Reading an antibody interface against an acyl carrier protein

The starting design is an antibody Fv that sits across a helical face and an acidic loop of its target, an acyl carrier protein from Gordonia.

Target sequence: MEINKSDIRGILDKYGKLTVAAEEVSDDTDLFTVGLTSHATVNVMLGLEDLYDVEFPEEILKKSTFSSVNSLASALSTLVAAGV

Starting design: VH: QVQLQQSDAELVKPGASVKISCKASGYTSPLRSVHWVKQKPEQGLEWIGYIEPRIDEIKYNEKFKGKATLTADKSSSTAYMQLNSLTSEDSAVYFCKMGAQSYWGQGTTLTVSS VL: DIVMTQSQKFMSTSLGNRVSVTCKASQNILSAVAWFQQKPGQSPKTLIYSASNRYSGVPDRFTGSGSGTDFTLTINNVQSEDLAEYFCQQVYDQPRTFGGGTKLEIK

Numbering runs sequentially along each chain, without an antibody scheme. All structures and binding effects here, however believable, are computed predictions and have not been measured.

Heavy-chain R32 and R54 form salt bridges with target E55 and E49, while heavy-chain A100 and Q101 meet target D53. Light-chain L30 rests on the target's helical D7, G10 and I11, and light-chain D93 and R96 pair with target K14 and D50.

The first variant replaces Q with Y at heavy-chain position 101 and R with Q at light-chain position 96, both in CDR3 loops. The modelled interface improves. Q101 offered one hydrogen bond to target D53; tyrosine adds backbone pairing there, lies against V54, E55 and V84, and bonds to the E55 backbone. These gains plausibly outweigh the lost salt bridge from position 96 to target D50. This becomes the best design so far.

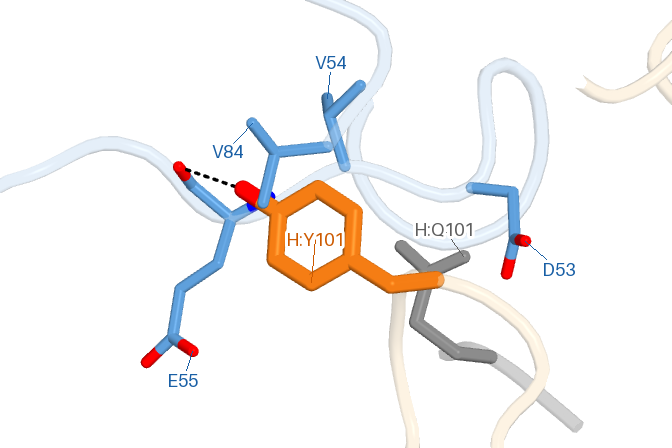
Heavy-chain Q to Y at position 101, with the old side chain gray, the new one orange, and target D53, V54, E55 and V84 blue. These views use one predicted model apiece and draw its polar contacts as dashes; the text follows the consensus of the predictions, so the two can differ.

Next come three light-chain replacements: L to W at position 30, S to F at 50 and Q to N at 96. The modelled interface deteriorates sharply. No reliable pose emerges, so the new contacts are unknown. L30 fitted against the target helix and S50 bonded to the target's L51 backbone; large rings may crowd both sites.

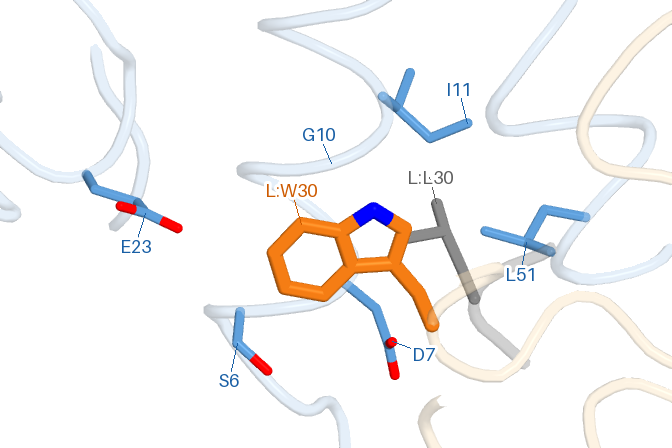
Light-chain L to W at position 30, near target D7, G10, I11 and L51.

With heavy-chain E to N at position 52, heavy-chain Y to S at 101 and light-chain Q to R at 96, the modelled interface deteriorates. N52 removes a negative charge near target E49, and R96 regains its bridge to D50. But serine only grazes target D53, giving up the tyrosine's packing and hydrogen bonds, and heavy-chain R32 loses its bridge to E55. Those losses probably dominate.

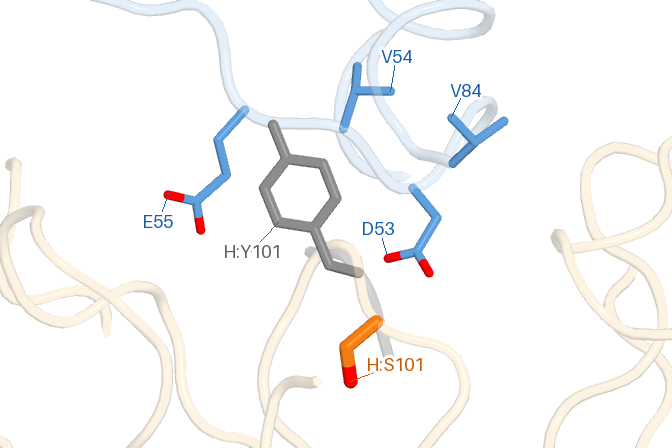
Heavy-chain Y to S at position 101, with target D53, V54, E55 and V84.

Another variant combines heavy-chain Y to F at position 101 with light-chain Y to N at 55 and Y to Q at 92. A large deterioration of the modelled interface follows, and the binder cannot be placed with confidence. The first two tyrosines hydrogen-bonded to target D53, and the third lay against K14. Disturbing all three may remove too much support, but their shares cannot be separated.

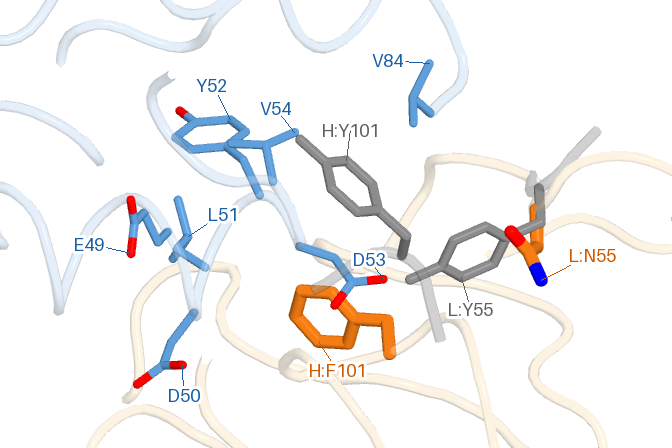
Heavy-chain Y to F at position 101 and light-chain Y to N at 55, laid onto the earlier pose near target D53, V54 and V84.

Heavy-chain A to P at position 100, together with light-chain D to S at 93, leaves the modelled interface about the same. Proline keeps the contact with target V54 and adds E55, but neighbouring Y101 loses V54 and V84. Serine trades the salt bridge to target K14 for a hydrogen bond. Neither replacement is kept.

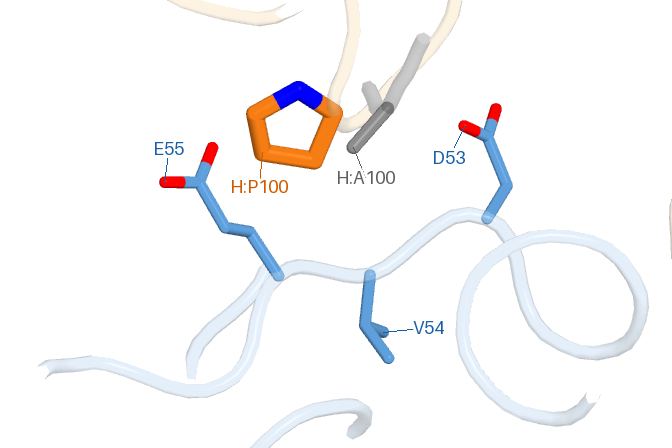
Heavy-chain A to P at position 100, beside target D53, V54 and E55.

In light-chain CDR1, L to Y at position 30 is paired with A to F at 32. The modelled interface deteriorates. Y30 meets target S6 and G10, leaving D7 and I11, while F32 settles against I11 and L51. The pose shifts, and heavy-chain R54 loses its hold on target E55. Extra bulk at one edge seems to cost contacts at the other.

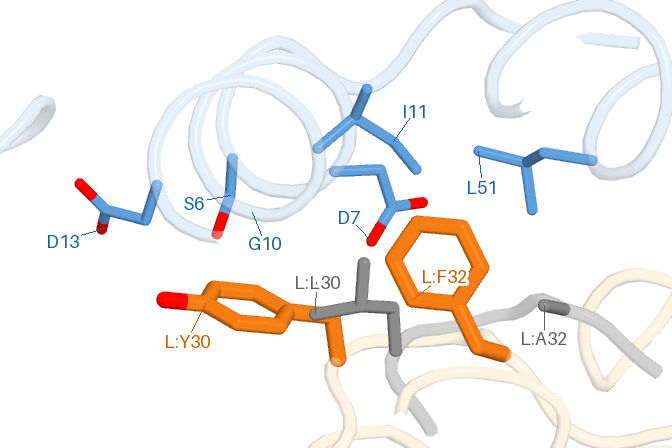
Light-chain L to Y at position 30 and A to F at 32, with target S6, G10, I11 and L51.

When heavy-chain Y to R at position 101 accompanies light-chain Q to R at 96, the modelled interface deteriorates. R96 again bridges to target D50. R101 hydrogen-bonds with D53 but forms no salt bridge and loses the ring's contacts with V54, E55 and V84. Positive charge alone appears insufficient, even on an acidic surface. The first variant is still the best design so far.

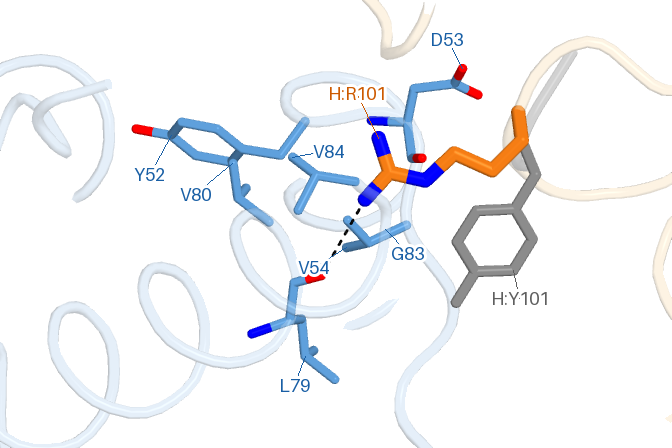
Heavy-chain Y to R at position 101, near target D53, V54 and V84.

The next variant makes heavy-chain E to D at position 52, heavy-chain G to R at 99 and light-chain Q to R at 96. Here the modelled interface improves. Glycine, lacking a side chain, hardly reached the target. R99 extends along target E49, D53, V54 and E55 and forms salt bridges with E49 and D50, while R96 also pairs with D50. Filling this acidic gap is the likeliest benefit, although D52 still faces like charges, Y101 loses its backbone pairing with D53, and heavy-chain R32 and R54 lose their bridges to E55. All three replacements carry forward.

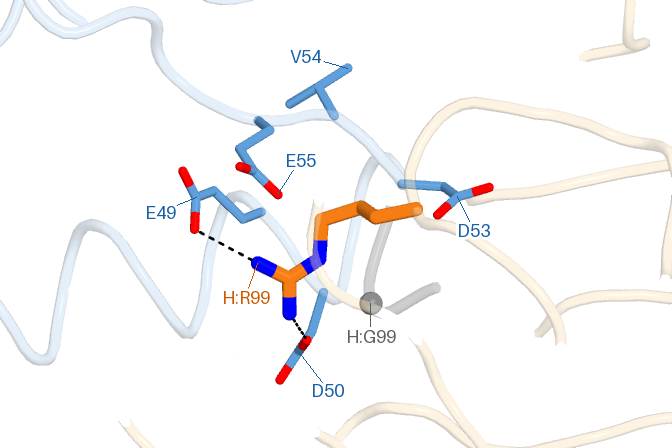
Heavy-chain G to R at position 99, among target E49, D50, D53, V54 and E55.

Light-chain Y to K at position 55 and D to Y at 93 make the modelled interface deteriorate greatly. Lysine gains a salt bridge to target D53 in place of the tyrosine's packing and hydrogen bond. Y93 gives up the bridge to target K14, and heavy-chain A100 loses its backbone pairing with D53. Since serine at 93 was tolerated in an earlier variant, the lost K14 bridge is unlikely to be the whole explanation.

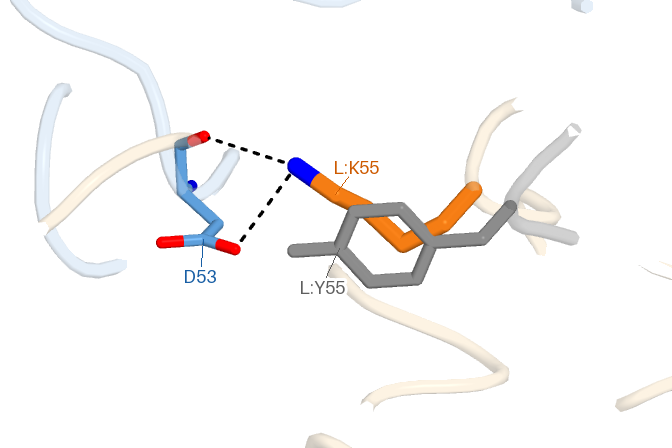
Light-chain Y to K at position 55, beside target D53.

Three heavy-chain replacements follow: I to A at position 55, R to G at 99 and Y to R at 101. The modelled interface deteriorates severely. Alanine no longer reaches target L46, glycine abandons the bridges to E49 and D50, and A100 loses its hydrogen bonds to D53. Position 101 only brushes D53 before and after, so the emptied space at 99 and 55 is the likelier cause.

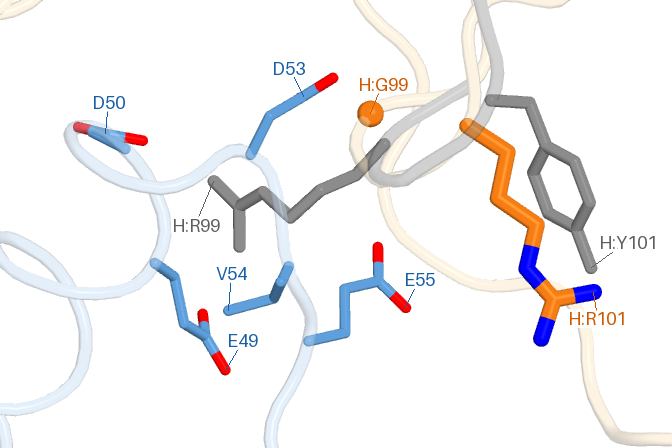
Heavy-chain R to G at position 99 and Y to R at 101, with target E49, D50, D53, V54 and E55.

With heavy-chain E to I at position 57 and light-chain Y to R at framework position 49, the modelled interface improves. Position 57 only skims target L46 either way, though it sheds a negative charge. R49 keeps the tyrosine's contacts with target Y52 and V80, adds D53, and hydrogen-bonds to the backbones of D53 and V80. Arginine's long stem and hydrogen-donating tip suit such a site and probably explain the gain. This is now the best design so far.

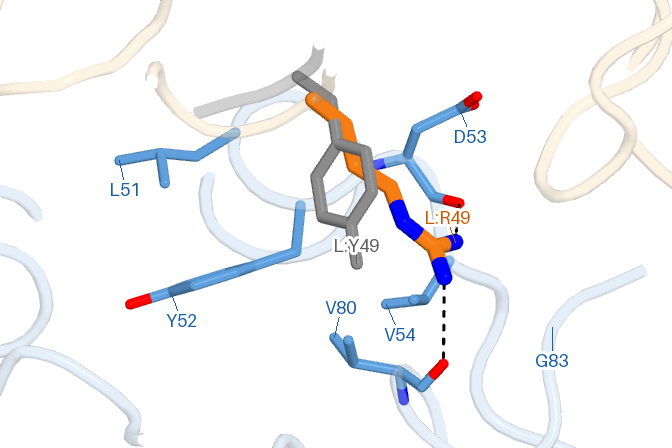
Light-chain Y to R at position 49, near target Y52, D53 and V80.

Heavy-chain Y to M at position 101 and light-chain N to V at 53 bring no clear change to the modelled interface and are not kept. Valine touches target M1 as asparagine did. Methionine loosens the contact with target V84, but by now that was the tyrosine's only firm contact, so there seems little to lose.

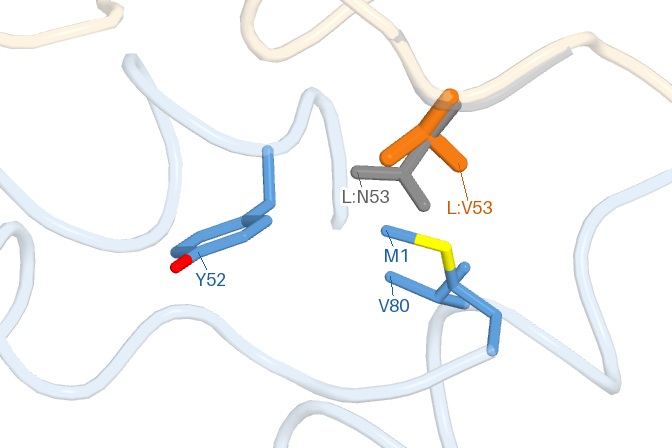
Light-chain N to V at position 53, with target M1, Y52 and V80.

After light-chain N to S at position 53 and Y to F at 92, the modelled interface holds about level. Serine lets go of target M1, while phenylalanine preserves both the packing and the backbone hydrogen bond with K14. The M1 contact and the tyrosine hydroxyl both look dispensable. The best design so far stands.

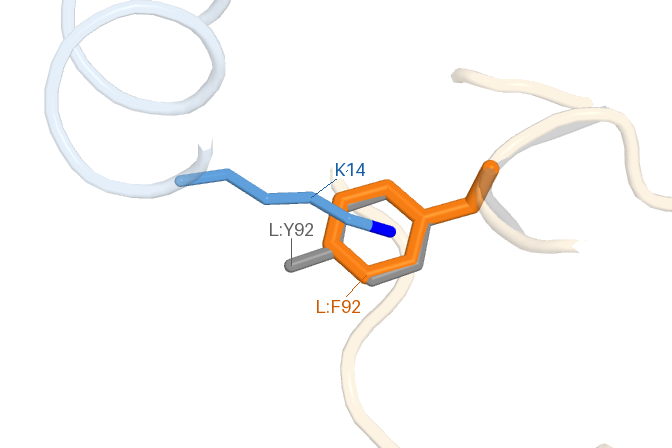
Light-chain Y to F at position 92, against target K14.

Heavy-chain R to N at position 54 and A to N at 100 also leave the modelled interface essentially unchanged. N54 surrenders the bridge to target E49 and the contacts with M45 and F56. N100 keeps the backbone pairing with D53 and adds a hydrogen bond to the L79 backbone, and other small contacts appear nearby. Gains may offset losses; the variant is set aside.

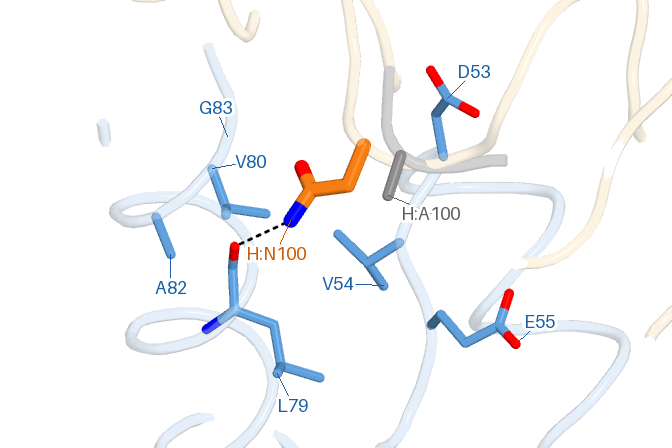
Heavy-chain A to N at position 100, near target D53, V54 and L79.

For heavy-chain R to I at position 99 with light-chain S to R at 31, the modelled interface stays much as it was. Isoleucine loses both salt bridges but still lies against target E49, V54 and E55, while R31 gains a bridge to D7. Either that bridge compensates, or filling the space at 99 matters more than charge. Neither replacement is retained.

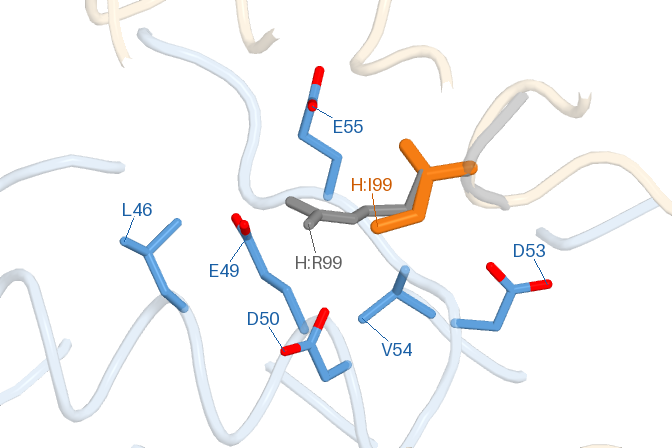
Heavy-chain R to I at position 99, among target E49, D50, D53, V54 and E55.

The best design overall carries heavy-chain D52, I57, R99 and Y101 and light-chain R49, with light-chain R96 restored. Its modelled interface is confidently placed and greatly improved over the start.

Final design: VH: QVQLQQSDAELVKPGASVKISCKASGYTSPLRSVHWVKQKPEQGLEWIGYIDPRIDIIKYNEKFKGKATLTADKSSSTAYMQLNSLTSEDSAVYFCKMRAYSYWGQGTTLTVSS VL: DIVMTQSQKFMSTSLGNRVSVTCKASQNILSAVAWFQQKPGQSPKTLIRSASNRYSGVPDRFTGSGSGTDFTLTINNVQSEDLAEYFCQQVYDQPRTFGGGTKLEIK

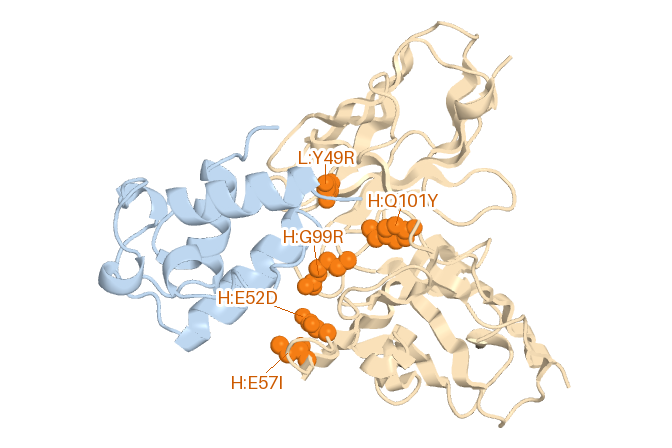
The final complex, with the target pale blue, the binder pale orange, and side chains that differ from the start as orange spheres.

The predictions favor a binder that closely covers the target's acidic stretch from E49 to E55. They favor a substantial side chain at heavy-chain 99, where arginine both packs and pairs charges, alongside light-chain R96 at D50. Target D53 is best surrounded by hydrogen bonds, from the heavy-chain 100 backbone, light-chain Y55 and light-chain R49. Tyrosine at heavy-chain 101 appears most useful while 99 is glycine. On the helical side, they favor leucine at light-chain 30, small residues at 32 and 50, and at target K14 an aromatic ring at light-chain 92 with an acidic or small polar residue at 93. Since replacements always came in groups, the cautions are inferences: avoid bulky rings at light-chain 30, 32 and 50, an empty position at heavy-chain 99, and trading a well-packed tyrosine for charge alone.